Sequence changes in an antibody Fv modelled against an Acinetobacter DUF1064 domain-containing protein

The site considered here, on a DUF1064 domain-containing protein from Acinetobacter, mixes hydrophobic side chains with charged and polar groups. An antibody has to cover the nonpolar surface while compensating the polar groups for the water it displaces. All structures and binding effects described here are computed, and none has been measured.

Target sequence: MTNLRITATQALKAGLGPRFGVKTKSGKRKKKPKYGNKRVTNQFGTFDSLKEYRHFLKLKMREEAGEIRDLQHHVVFELAPKIKYSDAERATPALRYEADFSYWIGTDYIVEDVKSEITRENTVYKMKRHLMLVVHGIEVKEI

Starting Fv: VH: QITLKESGPTLVKPTQTLTLTCTVSGFDLLPANIHWIRQPPGKALEWLGVILGNGLKQYNAAFMSRLTITKDNSKNQVVLTMNNMDPVDTATYYCARTTVTEPKKDYWGQGTLVTVSS VL: DIQMTQSPSSLSASVGDRVTITCKASQDINYYLAWYQQKPGKAPKLLIYDATNLQTGVPDRFSGSGYGTDFTFTISSLQPEDIATYFCQQKYSEHSTFGQGTKLEIK

The predicted pose of the binder on its target:
Amino acid sequence: MTNLRITATQALKAGLGPRFGVKTKSGKRKKKPKYGNKRVTNQFGTFDSLKEYRHFLKLKMREEAGEIRDLQHHVVFELAPKIKYSDAERATPALRYEADFSYWIGTDYIVEDVKSEITRENTVYKMKRHLMLVVHGIEVKEI
Amino acid sequence: QITLKESGPTLVKPTQTLTLTCTVSGFDLLPANIHWIRQPPGKALEWLGVILGNGLKQYNAAFMSRLTITKDNSKNQVVLTMNNMDPVDTATYYCARTTVTEPKKDYWGQGTLVTVSS
Amino acid sequence: DIQMTQSPSSLSASVGDRVTITCKASQDINYYLAWYQQKPGKAPKLLIYDATNLQTGVPDRFSGSGYGTDFTFTISSLQPEDIATYFCQQKYSEHSTFGQGTKLEIK
Repeated sequence: MTNLRITATQALKAGLGPRFGVKTKSGKRKKKPKYGNKRVTNQFGTFDSLKEYRHFLKLKMREEAGEIRDLQHHVVFELAPKIKYSDAERATPALRYEADFSYWIGTDYIVEDVKSEITRENTVYKMKRHLMLVVHGIEVKEI
Repeated sequence: QITLKESGPTLVKPTQTLTLTCTVSGFDLLPANIHWIRQPPGKALEWLGVILGNGLKQYNAAFMSRLTITKDNSKNQVVLTMNNMDPVDTATYYCARTTVTEPKKDYWGQGTLVTVSS
Repeated sequence: DIQMTQSPSSLSASVGDRVTITCKASQDINYYLAWYQQKPGKAPKLLIYDATNLQTGVPDRFSGSGYGTDFTFTISSLQPEDIATYFCQQKYSEHSTFGQGTKLEIK
């Protein structure tokens, strides 16, 4: 039997994006309070909203039922490497996209982001979602 | 209209390398998973491998040492390369777009028969 | 790899008969099973997805049932155009596998 965790890691490494962190560690992020949302922190980690946490619970139940495999929370994808402009003293950091969830169904790799209508219209998000498709061949599902 | 079409040589000599091209139209190849499947005459379908939208490749362990799948999104092409062909590799080769999350989207090429003989 | 054991390997029946074909998976695959029809010289055509759901344009005489390891494909009233080989496929694992097929002939 193939080890599913190793397979997911191999999938991420073989993607068009170079080195991915498999997960973002809980508690490392500094976020401004979002409109109307409260973070949820528990034994499963820190979630940026109640909507995100509810969706995690749905996915977790599906994983426990064997419908999906290797559920990851806060998955980072590199969209562009760090660069140094000729007139800059320091390099500009790599462009990255952090998706809320990733998981496998058969040979399908699914990447999801939990978004409100307001955040779906955010220009930076739209650009990064576009780049996820162009760079990684991943169409991020909006929840 | 969605189509997949396999093209390449129909006759290959033992030990030679087979190269087959799957040309797709009617859908965006970039996020698509493309499978290669073969069927020896009168026998069951045999899955060879897949290339995912993210470029990840999975190969059937039995073929892993001599099989390569690549794609060129700008040309709408997926390429199968199989080294060291043997007469037992005589089969009809198919490319297919199929998924688990959208199971109704199941499209196969017409297939191409590849004969391996002297 | 998940082995799919399909039975019978061949079957001969009359028009109007009820035909049943089974697939057994070597491990639990939930409902991730598909049934295909393949006519000579043609690519496989999807009939049933997710074990029980009819593909668009497929006549309702075709049906599927099962969950886990044991799956059944049924033609309720066999028609002459149903001459074909039928395959199951598991889509649960990263290495998809097929049953060996059932060749269906009309008496």

Residues are numbered sequentially along each chain, not by an antibody convention. Each trial is compared with the working design, the best so far, which at first is the starting Fv and has no reliable pose on the target.

Trial 1. Heavy-chain G53->S + light-chain Y32->K is predicted to diminish binding. The pair gives a CDR-H2 glycine a side chain and trades a CDR-L1 aromatic ring for a positive charge. Neither design docks convincingly, so contacts cannot explain the result. Both mutations are dropped.

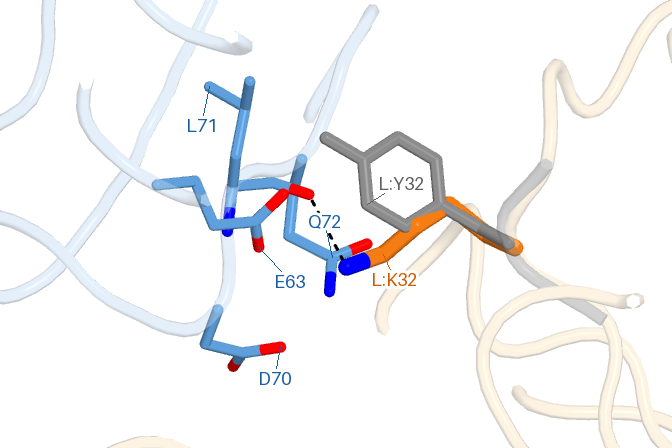
Light-chain Y32->K near target E63, D70, L71 and Q72, with the old binder laid onto the new pose, the old side chain gray, the new one orange and target residues blue. Here and below, any dashes link polar atoms that lie close in one sampled model; some don't hold up in repeat predictions, and the text doesn't count them.

Trial 2. For heavy-chain L52->D, the predicted effect is negative. A carboxylate replaces a hydrophobic side chain in CDR-H2, again without a dependable pose to interpret. The working design is unchanged.

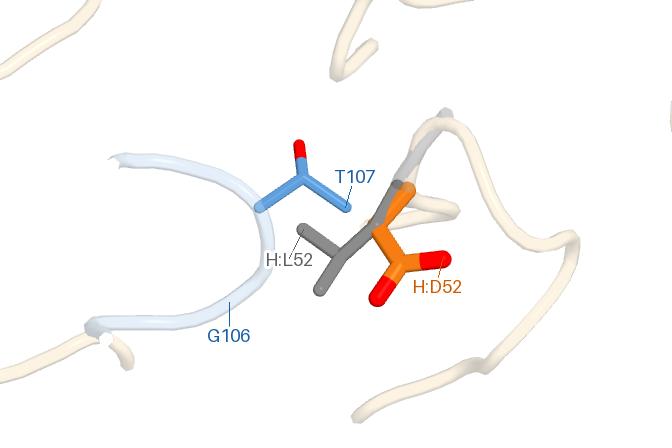
Heavy-chain L52->D near target G106 and T107, with the old binder laid onto the new pose.

Trial 3. Light-chain E94->D is predicted to boost binding greatly. A credible pose emerges, in which this CDR-L3 aspartate only grazes target R69, G106 and T107. The charge is the same and the side chain one methylene shorter, which may let the loop settle against the target, although such faint contacts do not explain the size of the gain. The mutation is carried forward.

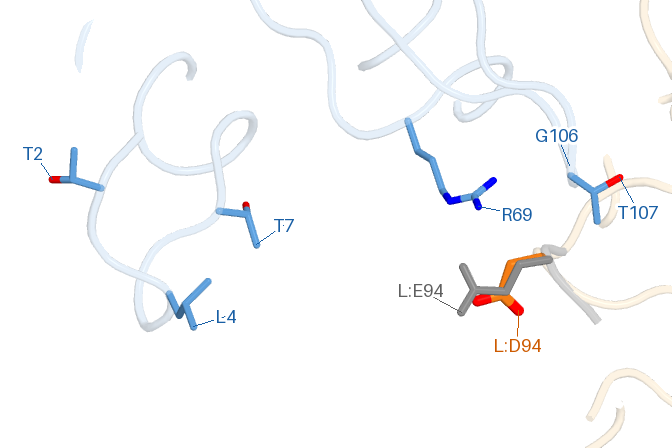
Light-chain E94->D among target residues including R69, G106 and T107.

Trial 4. Heavy-chain Q58->G + light-chain H95->T is expected to hurt badly. Beforehand, the CDR-H2 glutamine merely brushes target W104 and the CDR-L3 histidine has no persistent contact; afterwards, the pose is uncertain. Direct contacts explain little, so altered loop conformation is a possibility. Neither mutation is kept.

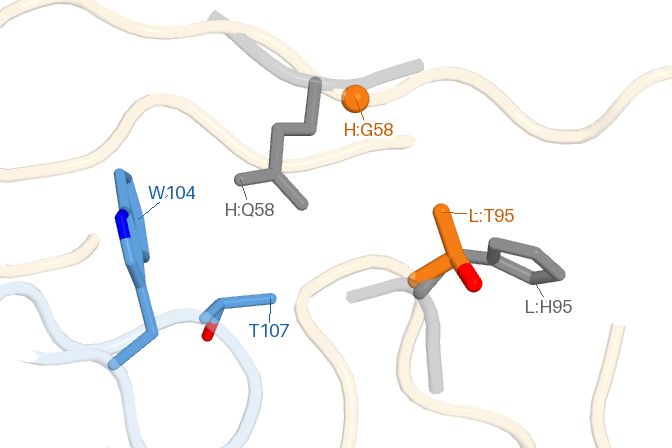
Heavy-chain Q58->G + light-chain H95->T laid onto the earlier pose, with target W104 and T107.

Trial 5. Heavy-chain T99->R + V100->N is predicted to be severely damaging. In CDR-H3 of the working design, T99 lightly touches target D108, while V100 rests against target I105 and D108 and hydrogen-bonds to the latter through its backbone. The variant has no reliable pose. Asparagine may suit that packing poorly, but its effect cannot be separated from the arginine's. Both are discarded.

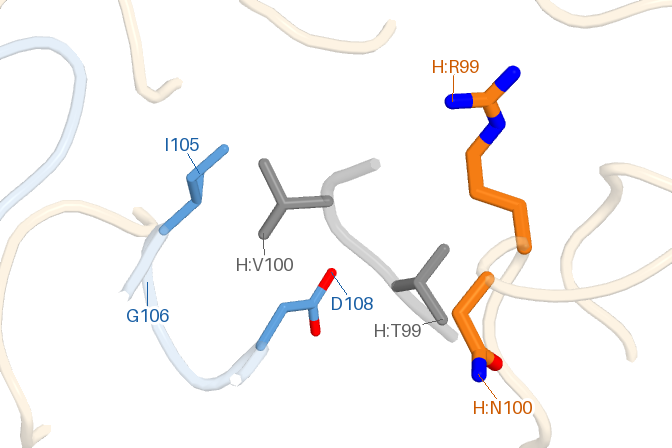
Heavy-chain T99->R + V100->N laid onto the earlier pose, with target I105, G106 and D108.

Trial 6. Heavy-chain P103->S has a strongly negative predicted effect. This CDR-H3 proline makes no lasting target contact, yet the Fv no longer docks convincingly without it. Its ring restricts the backbone and may help position the contacting residues nearby. Proline stays.

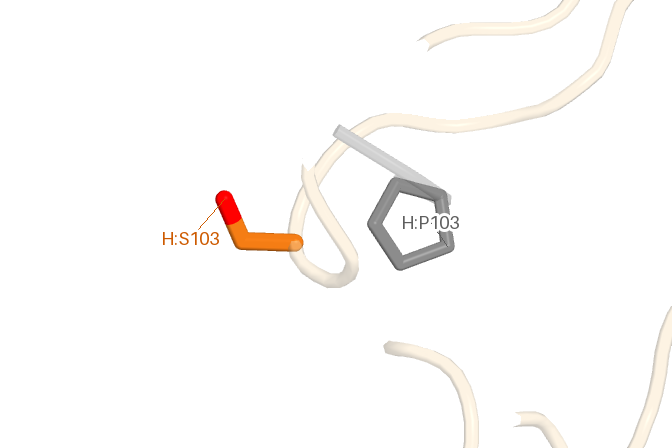
Heavy-chain P103->S laid onto the earlier pose, with no target residue close enough to draw.

Trial 7. Heavy-chain Q58->R is expected to help. Arginine, like glutamine, only skims target W104. The new contacts arise in CDR-L1, where light-chain N30 packs against target E67 and light-chain Y31 hydrogen-bonds to it. The benefit may therefore be indirect, through a small adjustment in how the Fv sits. The arginine joins the working design.

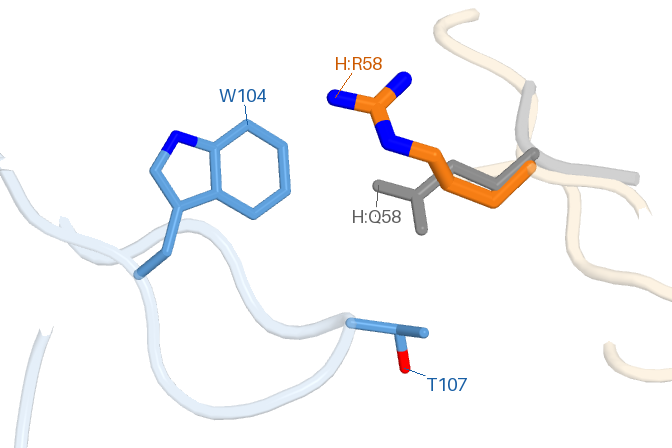
Heavy-chain Q58->R beside target W104 and T107.

Trial 8. Heavy-chain L30->D + P31->L is predicted to diminish binding sharply. In CDR-H1, L30 covers target L133, V134 and G137, and P31 also leans on target L133. The variant loses its defined pose. A carboxylate is probably a poor match for this nonpolar patch, and removing proline may also reshape the loop. The pair is rejected.

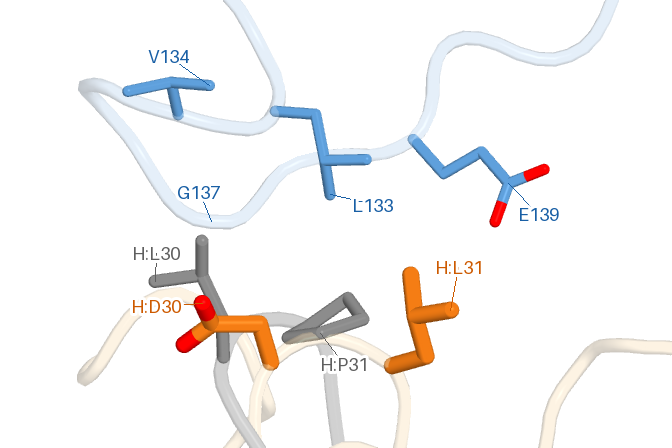
Heavy-chain L30->D + P31->L laid onto the earlier pose, with target L133, V134, G137 and E139.

Trial 9. For heavy-chain P31->A + light-chain N30->L, the predicted effect is strongly negative. The original residues lie against target L133 and E67, respectively, and no trustworthy pose survives their replacement. A looser CDR-H1 or a hydrophobic group beside the glutamate could be responsible. Neither mutation is retained.

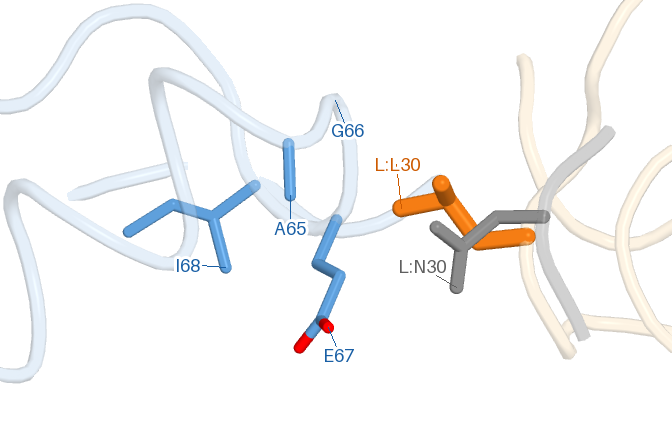
Light-chain N30->L laid onto the earlier pose, with target A65, G66, E67 and I68.

Trial 10. Heavy-chain N33->I + light-chain N30->H is expected to hurt substantially. Histidine maintains the contact with target E67, but isoleucine cannot reproduce the CDR-H1 asparagine's hydrogen bond to target D108 and only brushes target G137. The pose shifts: heavy-chain L52 and L56 meet target Y109 and heavy-chain N54 meets target H136, while heavy-chain L30, P31 and V50 leave target G137, L133 and T107, respectively. The new packing apparently fails to repay the losses, and the pair is dropped.

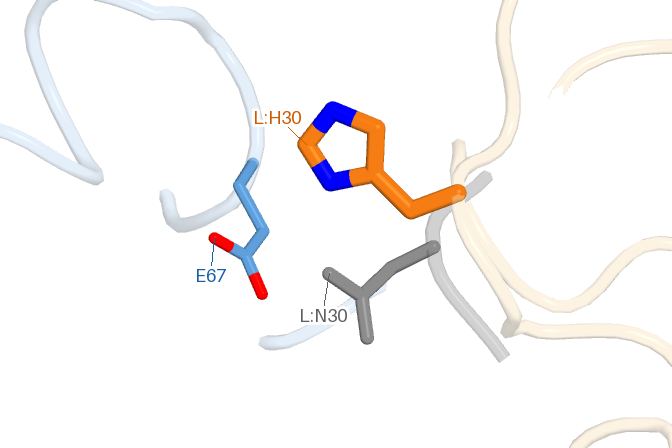
Light-chain N30->H beside target E67, with the old binder laid onto the new pose.

Trial 11. Heavy-chain T101->V is predicted to be damaging. This CDR-H3 threonine packs against target I105 and I110 and hydrogen-bonds to target D108 through both backbone and side chain. Valine loses all of these and lies against target E139, while the light-chain Y92 backbone gains a bond to target R69. Because the two side chains are similar in size, the missing hydroxyl is the likely cause. Threonine stays.

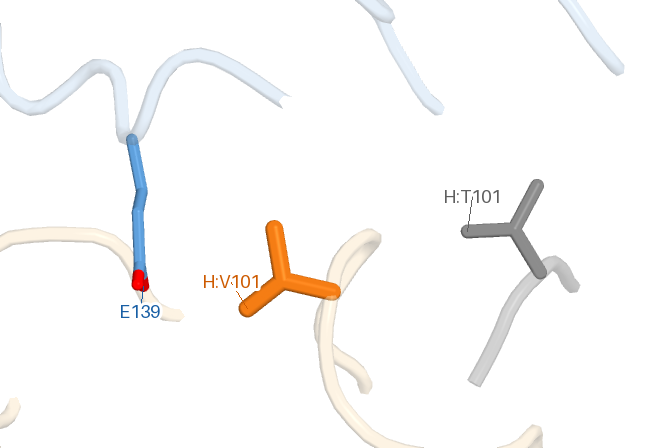
Heavy-chain T101->V beside target E139, with the old binder laid onto the new pose.

Trial 12. Heavy-chain L52->N + T99->Y is predicted to be advantageous. Asparagine exchanges the leucine's packing on target W104 for a hydrogen bond to the target T107 backbone, and tyrosine packs against target D108, which threonine scarcely reaches. Either gain may offset the lost contacts of heavy-chain T101 with target I110 and light-chain N30 with target E67, along with the light-chain Y31 hydrogen bond. Both mutations enter the working design.

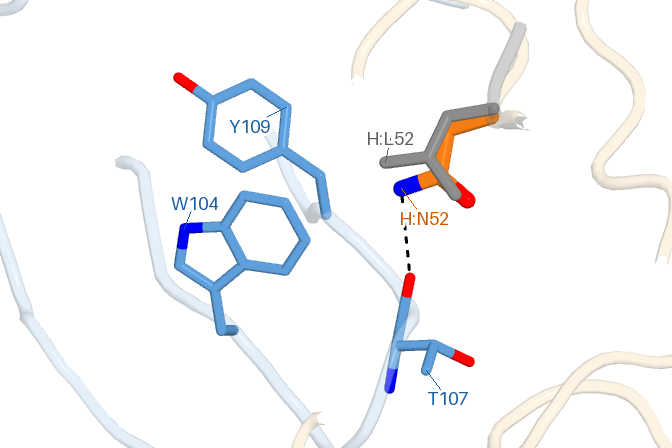
Heavy-chain L52->N beside target W104, T107 and Y109.

Trial 13. Heavy-chain L30->I is predicted to be tolerated, with essentially no change. Isoleucine keeps the contact with target L133 but gives up target V134 and G137, suggesting that hydrophobic character matters more here than exact shape. The working design keeps leucine.

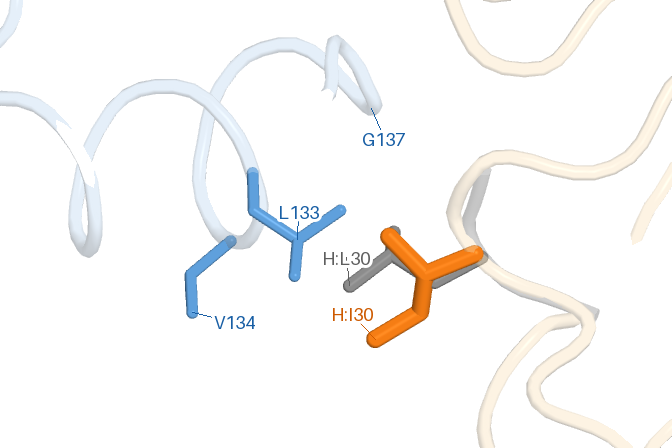
Heavy-chain L30->I beside target L133, V134 and G137.

Trial 14. Heavy-chain V100->W + T101->I is expected to hurt. Both positions lose their packing on target I105 and their hydrogen bonds to target D108. Tryptophan lies instead on target I110 and K141, and isoleucine just reaches target E139. Heavy-chain Y99 leaves target D108 to bond with E139, and light-chain N30 and Y31 recover their interactions with target E67. Added bulk and the lost hydroxyl plausibly displace CDR-H3. The pair is discarded.

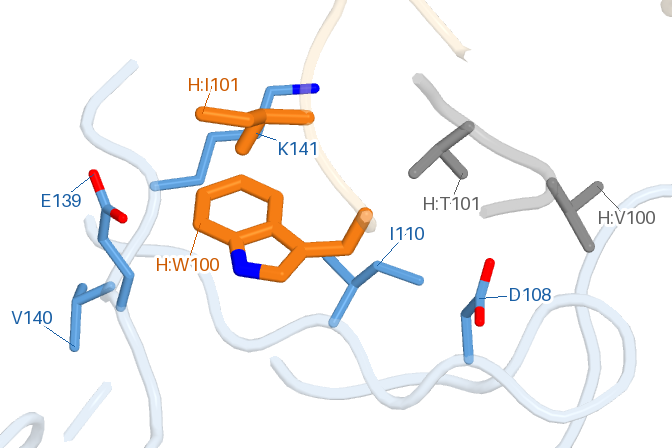
Heavy-chain V100->W + T101->I near target D108, I110, E139, V140 and K141, with the old binder laid onto the new pose.

Trial 15. Light-chain K91->H + Y92->M is predicted to diminish binding greatly. In CDR-L3, histidine grazes target G106 much as lysine does. Methionine, however, loses the tyrosine's backbone-to-backbone hydrogen bond with target G106, instead touching target G66 and bonding through its backbone to target R69. This rearrangement may explain the decline, despite heavy-chain T101 regaining target I110, but neither mutation is tested alone. Neither is kept.

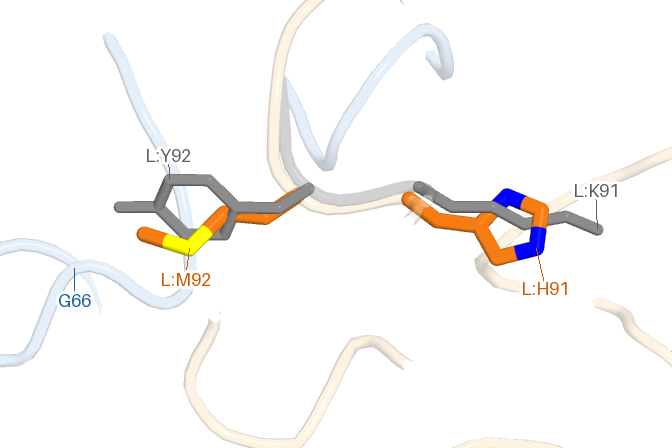
Light-chain K91->H + Y92->M beside target G66.

The best design overall comes from trial 12 and carries heavy-chain L52->N + Q58->R + T99->Y and light-chain E94->D. It is predicted to bind far better than the starting Fv, with moderate confidence in the modelled interface.

Final Fv: VH: QITLKESGPTLVKPTQTLTLTCTVSGFDLLPANIHWIRQPPGKALEWLGVINGNGLKRYNAAFMSRLTITKDNSKNQVVLTMNNMDPVDTATYYCARTYVTEPKKDYWGQGTLVTVSS VL: DIQMTQSPSSLSASVGDRVTITCKASQDINYYLAWYQQKPGKAPKLLIYDATNLQTGVPDRFSGSGYGTDFTFTISSLQPEDIATYFCQQKYSDHSTFGQGTKLEIK

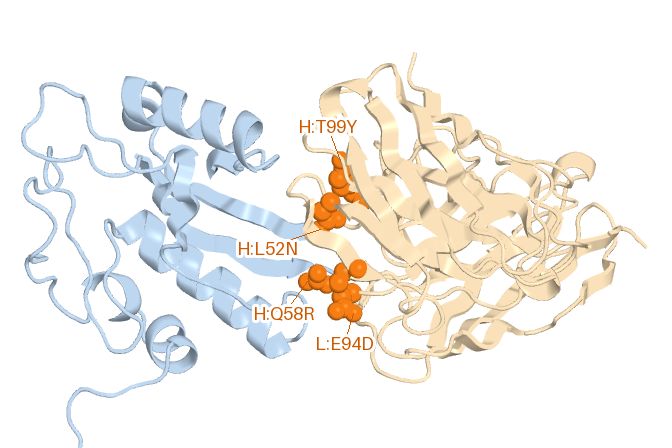
The whole final complex, with the target pale blue, the binder pale orange and the side chains that differ from the start as orange spheres.

The predictions favor a binder that combines hydrogen bonds and packing along target W104 to D108. Heavy-chain V100 and T101 cover target I105 and bond to target D108, apparently calling for a compact hydrophobic residue followed by a hydroxyl-bearing one. Heavy-chain N52 and Y99, favored as a pair, offer a neutral amide to the target T107 backbone and an aromatic ring to target D108. Heavy-chain H35 and V50 pack on target T107, heavy-chain L56 covers target W104, and the light-chain Y92 backbone pairs with target G106. On one flank, target L133 suits leucine or isoleucine at heavy-chain position 30, beside P31; on the other, light-chain Y31 and Y32 lie against target E67.

The predictions also favor light-chain D94 and heavy-chain R58 and P103, despite little or no direct contact. They disfavor aspartate at heavy-chain position 52 and loss of the heavy-chain T101 hydroxyl. Less certainly, because the evidence comes from paired mutations, they argue against acidic charge on the hydrophobic patch, polar or bulky substitutes for heavy-chain V100, and replacement of heavy-chain P31, heavy-chain N33 or light-chain Y92.